Scientist: The target is a MarR family transcriptional regulator from Halobacteria, possibly just one domain of it: MRKSGKWMVLLDERILELFVESDEDYMSVSEIAEHPRIPYSSQYVGQRSRKLANHGLLYAVGNGMYTLTDEGEAYLKGEYNAAENGNAEVSTSEDAGETQDEA

The starting binder is a nanobody: EVQLQASGGGLVQPGGSLRLSCAASGITDIIEVMSWYRQAPGKQREVVATINKYLRVRYQDSVEGRFTISRDMAKNTVYLQMNSLKPEDTAVYFCNAIVHGDFITYYWGQGTQVTVSS

The predicted pose of the binder on its target:
């Protein structure tokens, strides 16, 4: 039984399921949103994909592309509690999409 | 302290080759994903190649067949072999590492300039 967090919506599970069912390790928001089982806009898919990455269920790998974390896979198997870990922090040496000024 | 040191950039003629390296130090956990990004003047930074801990790769369409990403898991180093270089490959190239310790952390290296010009 999956243990969803209060922050999760049904689309989040549909997105994670695509990664487990796919031959591809990586999918972009465009590729996810084009899938027949995803009847949502790419904008909404993008919002949820960022949310999943912020909660540690996906890794963000640039240009709107994502890959599944071990926690994302475990969630689908009922082996990860997103309710207790829904506030897990994801950090970066700089904000995603920003660059440091060069000296 | 975590550092990613990118090197191997330079000036090369069209059709030439360069090999970029990025060594990560100060990381005690397995690096889950390493990637090369590039940023050309006036453009947004974009990922060009990604490799995960299972050595599975993804390339941007414009570089597939010309660029090869690889990594040395023991040295925490990622490489980008760039062949058949074109003027549109001119950019600052950055490496990125995703580490899953107690938290997921995205680390960025300093850029290395690649210039393809006659």
């Amino acid at each position: 039984m999956r243990k969803s967090g209060k922050w999760m919506v049904l689309l989040d599970e549909r997105i994670l399921e695509l990664f487990v069912e796919s031959d591809e390790d990586y999918m972009s928001v465009s590729e996810i949103a084009e899938h027949p089982r995803i009847p949502y806009s790419s904008q909404y898919v993008g919002q949820r994909s960022r949310k999943l990455a912020n909660h540690g269920l996906l890794y963000a790998v640039g240009n709107g592309m994502y890959t599944l974390t071990d926690e994302g896979e475990a969630y689908l198997k009922g082996e990860y509690n997103a309710a207790e870990n829904g506030n897990a922090e994801v950090s970066t040496s700089e904000d995603a999409g920003e660059t440091q000024d060069e000296a | 302290e975590v550092q990613l040191q990118a090197s191997g950039g330079g000036l090369v003629q069209p059709g030439g080759s360069l090999r970029l390296s990025c060594a990560a130090s100060g990381i005690t956990d397995i690096i889950e994903v390493m990637s090369w990004y590039r940023q050309a003047p006036g453009k947004q930074r974009e990922v060009v190649a990604t490799i995960n801990k299972y050595l599975r790769v993804r390339y941007q369409d414009s570089v597939e067949g010309r660029f090869t990403i690889s990594r040395d898991m023991a040295k925490n180093t990622v490489y980008l072999q760039m062949n058949s270089l074109k003027p549109e490959d001119t950019a600052v190239y950055f490496c990125n590492a995703i580490v899953h310790g107690d938290f997921i952390t995205y680390y960025w290296g300093q850029g290395t300039q690649v210039t393809v010009s006659s």

Numbering runs sequentially along each chain, with no antibody scheme. How does the nanobody sit?

Colleague: Every structure and binding effect here is computed, not measured. CDR2 lies against the target's Asp25 and Tyr26 and reaches Asp70. CDR3 covers the target's strand at Tyr59 and Ala60 and pairs with its tail around Ser91. Framework residues meet the target's Gly62 and Asn63.

Scientist: The first candidate has I51L and R58I, in CDR2. Ile51 grazes the target's Tyr26. Arg58 hydrogen-bonds to that residue's backbone, packs on Tyr26 and Met65, and forms a salt bridge with Glu31. What happens?

Colleague: A large predicted loss. The pose shifts, Leu51 still only grazes the target, and Ile58 keeps just the Tyr26 packing. Isoleucine may be too short to reach Met65, though either replacement could be responsible.

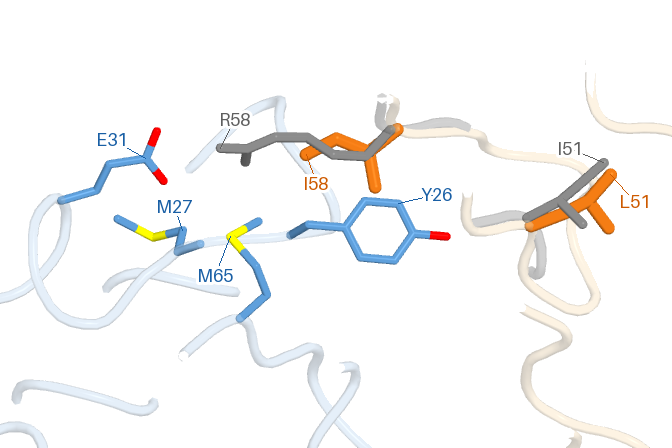
R58I and I51L by the target's Tyr26, Glu31 and Met65, with old side chains gray, new ones orange and target residues blue. Dashes in these pictures mark polar contacts in a single prediction; the discussion ignores those that don't recur across predictions.

Scientist: What about H100Q and Y106N, in CDR3? His100 hydrogen-bonds to the target's Glu71. Tyr106 bonds to the Ala60 backbone, packs on Ala60, Val90 and Thr92, and pairs with the tail's backbone.

Colleague: Computed binding goes down. In a shifted pose, Gln100 hardly reaches the target, and Asn106 has only a hydrogen bond to its Glu89. Asparagine seems too short to link strand and tail.

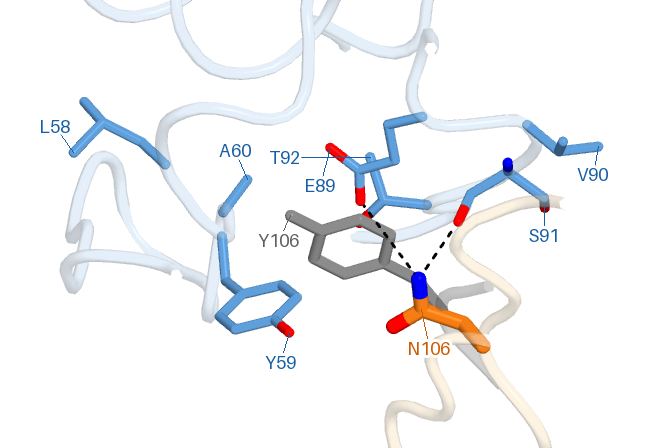
Y106N near the target's Ala60, Glu89 and Val90.

Scientist: And E32Q with N52D? Glu32, in CDR1, packs on the target's Tyr59, close to its Asp70. Asn52 hydrogen-bonds to the target's Asp25 and, through its backbone, to Tyr26.

Colleague: Predicted affinity is higher, so this becomes the parent sequence. Gln32 packs on Tyr59 and hydrogen-bonds to it, and as the pose adjusts, the binder's Tyr54 bonds to Asp70. Removing a negative charge near Asp70 plausibly helps. Asp52 keeps only the Tyr26 bond, so its contacts offer no explanation.

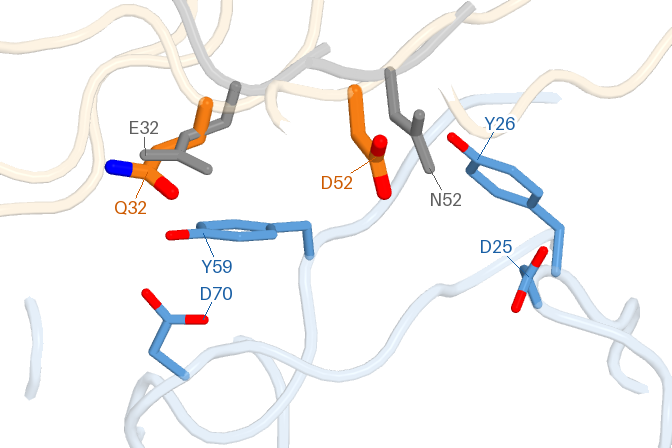
E32Q and N52D with the target's Asp25, Tyr26, Tyr59 and Asp70.

Scientist: Next come I104N and T105I. Ile104 packs on the target's Gly56, Tyr59, Ala88 and Val90 and pairs with the Glu89 backbone. Thr105 brushes its Ser91.

Colleague: This scores far below the parent sequence. The pose moves, Asn104 only skims the target's Ala53 and Leu58, and Ile105 has no lasting contact. A polar amide probably suits that largely nonpolar patch poorly.

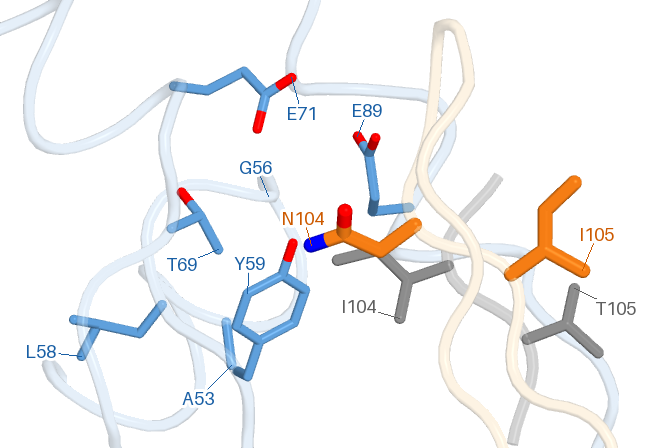
I104N and T105I near the target's Gly56, Leu58 and Tyr59.

Scientist: Suppose that same Ile104 changes through I104M, together with T50D. Thr50 rests on the target's Tyr26 and Val61.

Colleague: Computed binding falls steeply, and no reliable pose emerges, so there are no contacts to read. Aspartate may bury a charge against those two side chains, or flexible methionine may fit less snugly than isoleucine.

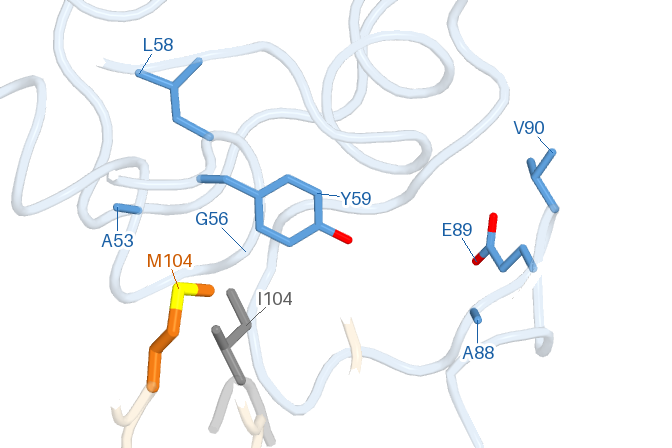
I104M among the target's Gly56, Tyr59, Ala88 and Val90.

Scientist: How about I51L, K53Y, R58D and Y106R? Ile51 and Arg58 sit as before, Lys53 forms a salt bridge with the target's Asp70, and Tyr106 holds its Ala60 and Val90.

Colleague: The candidate is far inferior by the score, and its placement is uncertain. Tyr53 cannot form a salt bridge, and Asp58 would put a negative charge near the target's Glu31. Both are plausible costs, but no single replacement can be blamed.

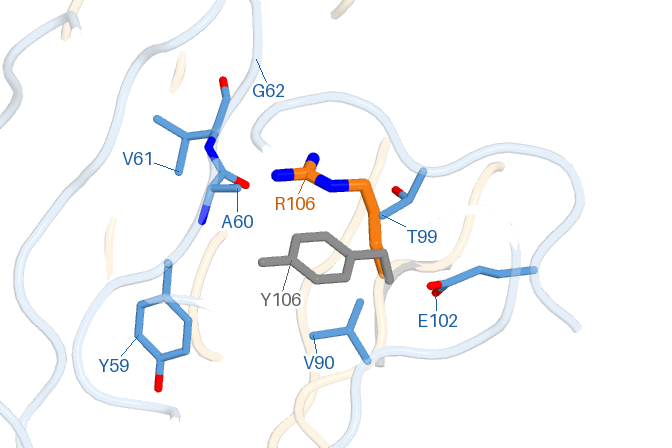
Y106R, laid onto the parent sequence's pose, near the target's Ala60 and Val90.

Scientist: Take T50S, I98V, F103Y and I104T. Thr50 and Ile104 pack as described, Ile98 lies on the target's Tyr59, and Phe103 on its Glu89.

Colleague: Predicted affinity is much lower, with no dependable pose. Three of the replacements shrink side chains that pack on the target, so lost nonpolar surface is a reasonable guess.

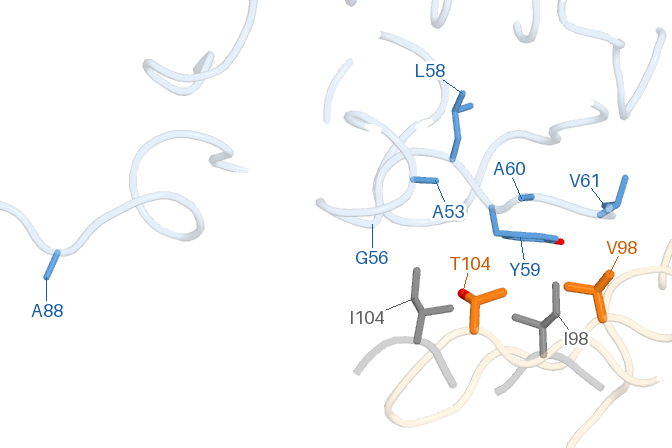
I104T and I98V around the target's Gly56, Tyr59 and Ala88.

Scientist: What do D52Q and N96T do? Asp52 has its backbone bond to the target's Tyr26, while Asn96 has no stable contact.

Colleague: They bring a large predicted loss and leave the pose unresolved. The old contacts don't explain it, though either residue might support the shape of its loop.

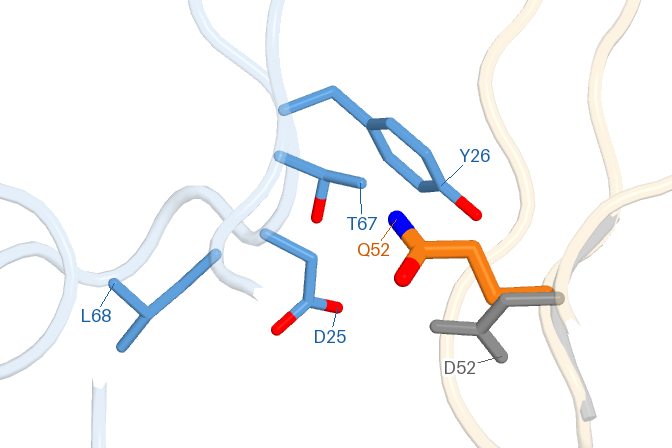
D52Q, laid onto the parent sequence's pose, beside the target's Asp25 and Tyr26.

Scientist: Then T50G and R58F? Both old residues pack on the target's Tyr26, with Thr50 also on Val61 and Arg58 also engaging Met65 and Glu31.

Colleague: That scores below the parent sequence. Phe58 packs on Tyr26, Val61 and Met65 without arginine's polar bonds, while Gly50 loses contact. The ring may not make up for the missing threonine.

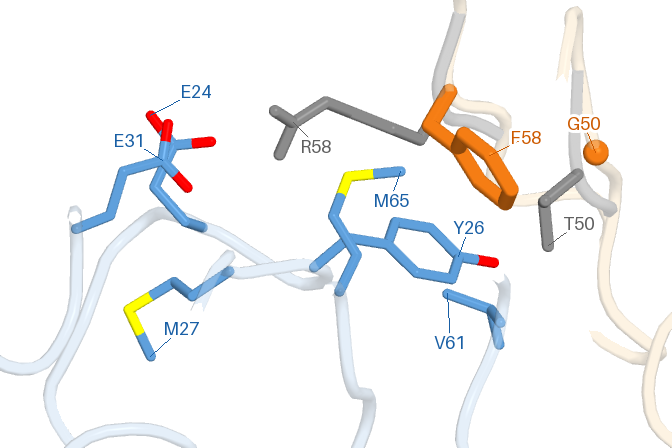
R58F and T50G by the target's Tyr26, Val61 and Met65.

Scientist: Another candidate pairs I51L with Y54F. Ile51 skims the target's Tyr26, and Tyr54 hydrogen-bonds to its Asp70.

Colleague: Computed binding goes down sharply. Leu51 sits much as before, but Phe54, lacking the hydroxyl, loses contact, and the binder's Gln32 drops its bond to the target's Tyr59. The hydroxyl probably matters, although I51L has appeared only in large losses and is suspect too.

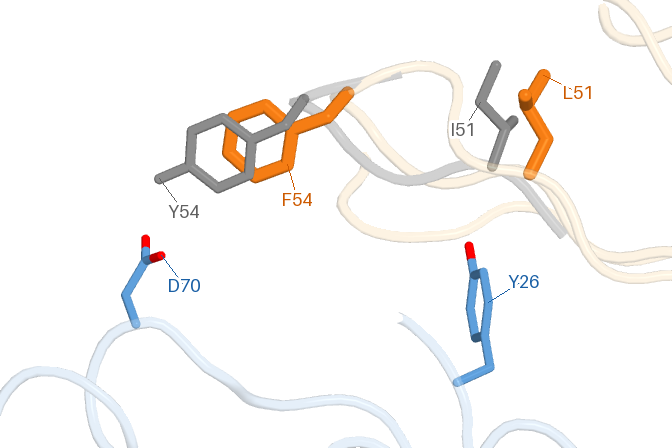
I51L and Y54F with the target's Tyr26 and Asp70.

Scientist: Consider T50I, D52V, V57I and R58H. All four old residues meet the target's Tyr26, Val57 only lightly.

Colleague: Predicted affinity is far lower, and the binder finds no convincing position. Changing so much around one tyrosine may spoil the fit of CDR2, but the effects can't be separated.

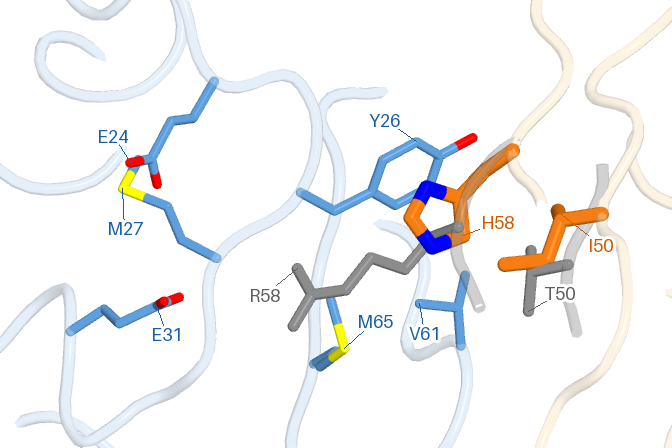
R58H and T50I near the target's Tyr26, Glu31 and Val61.

Scientist: And V33E with R58Y? Val33 packs on the target's Tyr59, and Arg58 spans its Tyr26, Glu31 and Met65.

Colleague: Far inferior by the score, with no trustworthy pose. Glutamate would replace a nonpolar contact with a negative charge on an already acidic target, though the bulky Tyr58 could contribute.

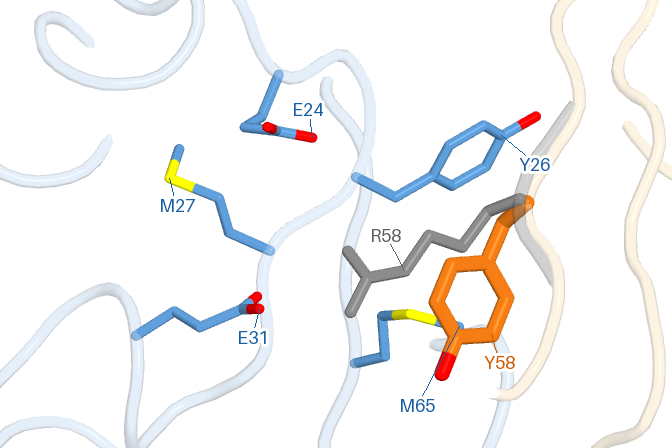
R58Y, laid onto the parent sequence's pose, by the target's Tyr26, Glu31 and Met65.

Scientist: What of I51R, R58N, Y106L and Y107G? Ile51 and Arg58 meet the target's Tyr26, Tyr106 holds its Ala60 and Val90, and Tyr107 has no regular contact.

Colleague: The predicted loss is large, and the pose is undetermined. Position 51 usually points into a nanobody's core, where arginine would be disruptive, and neither Asn58 nor Leu106 has its predecessor's reach. Any of these might contribute.

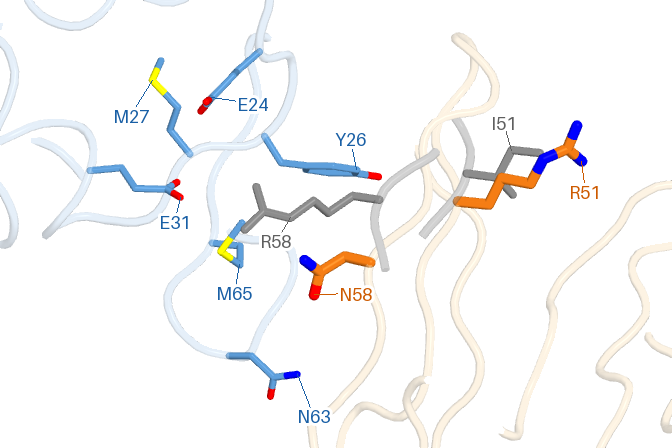
R58N and I51R near the target's Tyr26, Glu31 and Met65.

Scientist: Now H100R and F103Y. His100 hydrogen-bonds to the target's Tyr59 and packs on Tyr59 and Glu71. Phe103 rests on its Glu89.

Colleague: Computed binding goes up, and both replacements enter the parent sequence. Arg100 forms a salt bridge with the target's Glu71 and hydrogen-bonds to the Gly56 backbone, while Tyr103 only brushes Asn87. The long, positive side chain is the likelier cause, though it isn't tested alone.

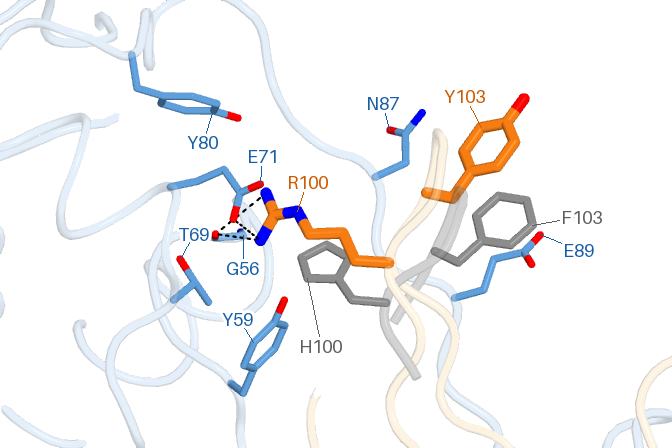
H100R and F103Y with the target's Gly56, Glu71, Asn87 and Glu89.

Scientist: How do R58L and Y106H fare? Arg58 still engages the target's Tyr26, Glu31 and Met65. Tyr106 bonds to its Ala60 backbone and packs on Val90.

Colleague: Predicted affinity is about the same, so the parent sequence stays. Leu58 keeps the packing on Tyr26 and Met65, and His106 hydrogen-bonds to the target's Glu89 instead. The salt bridge to Glu31 appears dispensable, unless the two replacements offset each other.

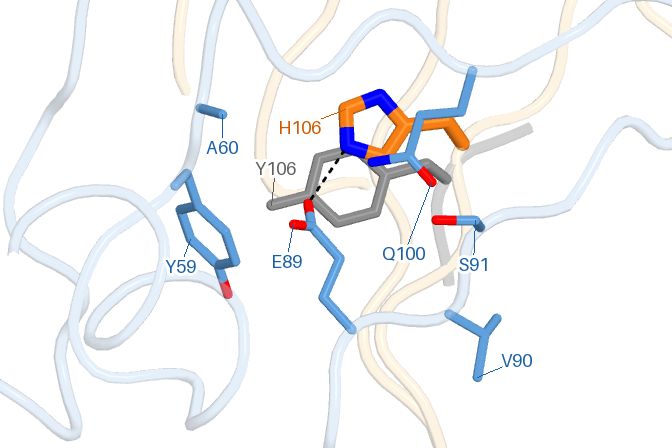
Y106H near the target's Ala60, Glu89 and Val90.

Scientist: What about D29S, I30L, R58L and Y106R? Asp29 and Ile30 make no steady contact, and Arg58 and Tyr106 start as just described.

Colleague: A predicted gain, and all four are carried forward. Ser29 and Leu30 stay off the target, and Leu58 packs as before. Arg106 keeps the bond to the target's Ala60 and adds a salt bridge to Glu89. The pose shifts, and the binder's Ile104 pairs with the backbone of Ala88, while framework contacts loosen. Arg106 probably helps by linking strand and tail, so its earlier loss may reflect its companions, but the CDR1 replacements could matter too.

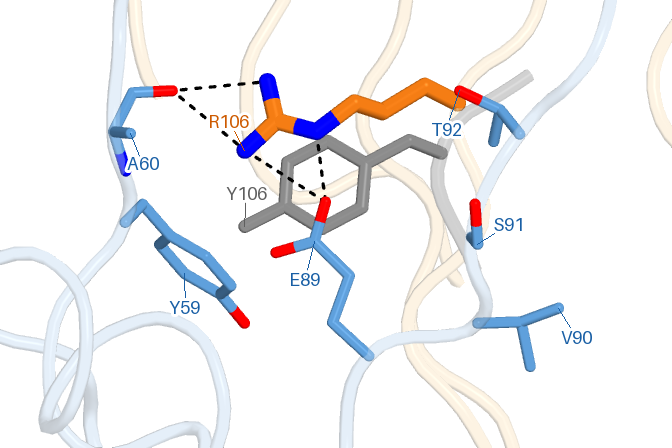
Y106R with the target's Ala60, Glu89 and Val90.

Scientist: Then D52N and R106N? Asp52 now just grazes the target's Tyr26, and Arg106 links its Ala60 and Glu89.

Colleague: This is inferior by the score. Asn52 changes little, but Asn106 only skims the target's Ser91 to Ser93, and in the shifted pose the binder's Ile104 loses its backbone pairing. Again, asparagine looks too short at 106.

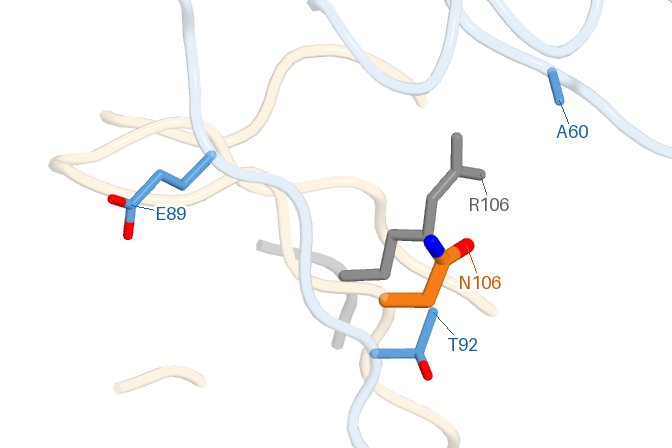
R106N near the target's Ala60, Glu89 and Thr92.

Scientist: And D52S with R56Y? Asp52 has that slight contact, while the binder's Arg56 forms a salt bridge with the target's Asp25 and a backbone bond to Tyr26.

Colleague: Computed binding drops a long way, and no firm pose remains. Losing the charge that pairs with Asp25 is a likely reason, although Ser52 may share the blame.

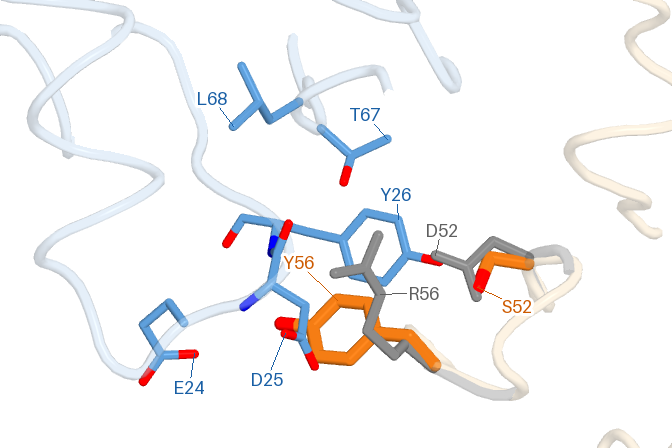
R56Y and D52S, laid onto the parent sequence's pose, by the target's Asp25 and Tyr26.

Scientist: What happens with Q32M and Y103M? Gln32 packs on the target's Tyr59, and Tyr103 on its Val90.

Colleague: The candidate scores far below the parent sequence and can't be placed with confidence. Methionine may mimic neither the polar amide nor the flat ring, but the contacts don't settle it.

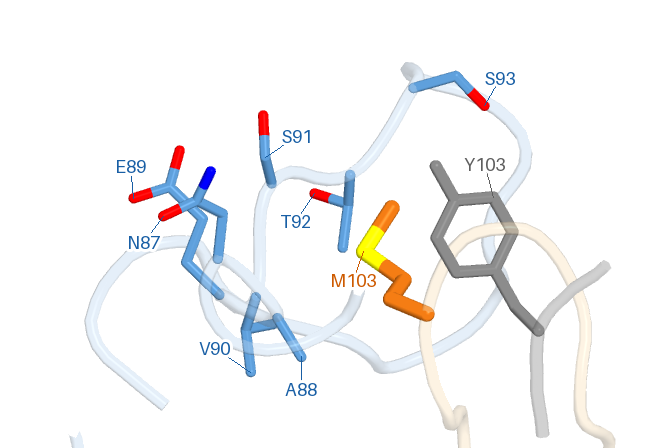
Y103M beside the target's Ala88, Glu89 and Val90.

Scientist: Which design is best overall?

Colleague: The one carrying D29S, I30L, E32Q, N52D, R58L, H100R, F103Y and Y106R. It scores far above the start, and its modelled interface is confident: EVQLQASGGGLVQPGGSLRLSCAASGITSLIQVMSWYRQAPGKQREVVATIDKYLRVLYQDSVEGRFTISRDMAKNTVYLQMNSLKPEDTAVYFCNAIVRGDYITRYWGQGTQVTVSS

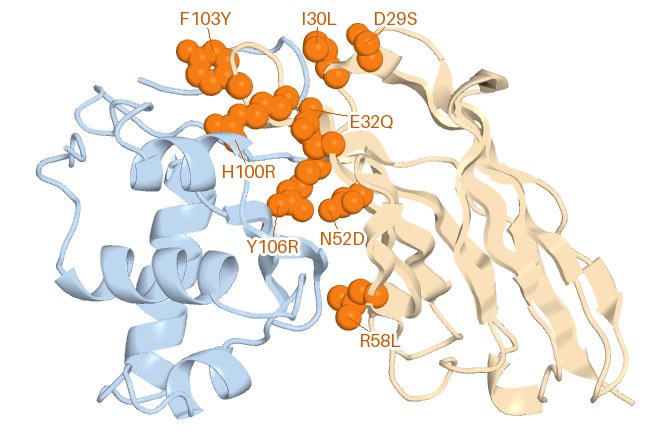
The whole final complex, with the target pale blue, the binder pale orange and side chains that differ from the start as orange spheres.

Scientist: So what does this target want from a binder?

Colleague: The predictions favor positive side chains facing its acids: the binder's Lys53 at Asp70, Arg56 at Asp25, Arg100 at Glu71 and Arg106 at Glu89. They also favor neutral Gln32 and the hydroxyl of Tyr54 near the target's Asp70.

Between those charges, they favor close packing. The binder's Val33, Ile98 and Ile104 cover the target's Tyr59, while Thr50 and Leu58 cover its Tyr26. Tyr103 and the backbone of Ile104 hold the target's tail.

They disfavor acids at binder positions 33, 50 and 58, smaller side chains at 50 and 104, asparagine at 106, and replacing Ile51. Since replacements always come in groups, each of these preferences remains an inference.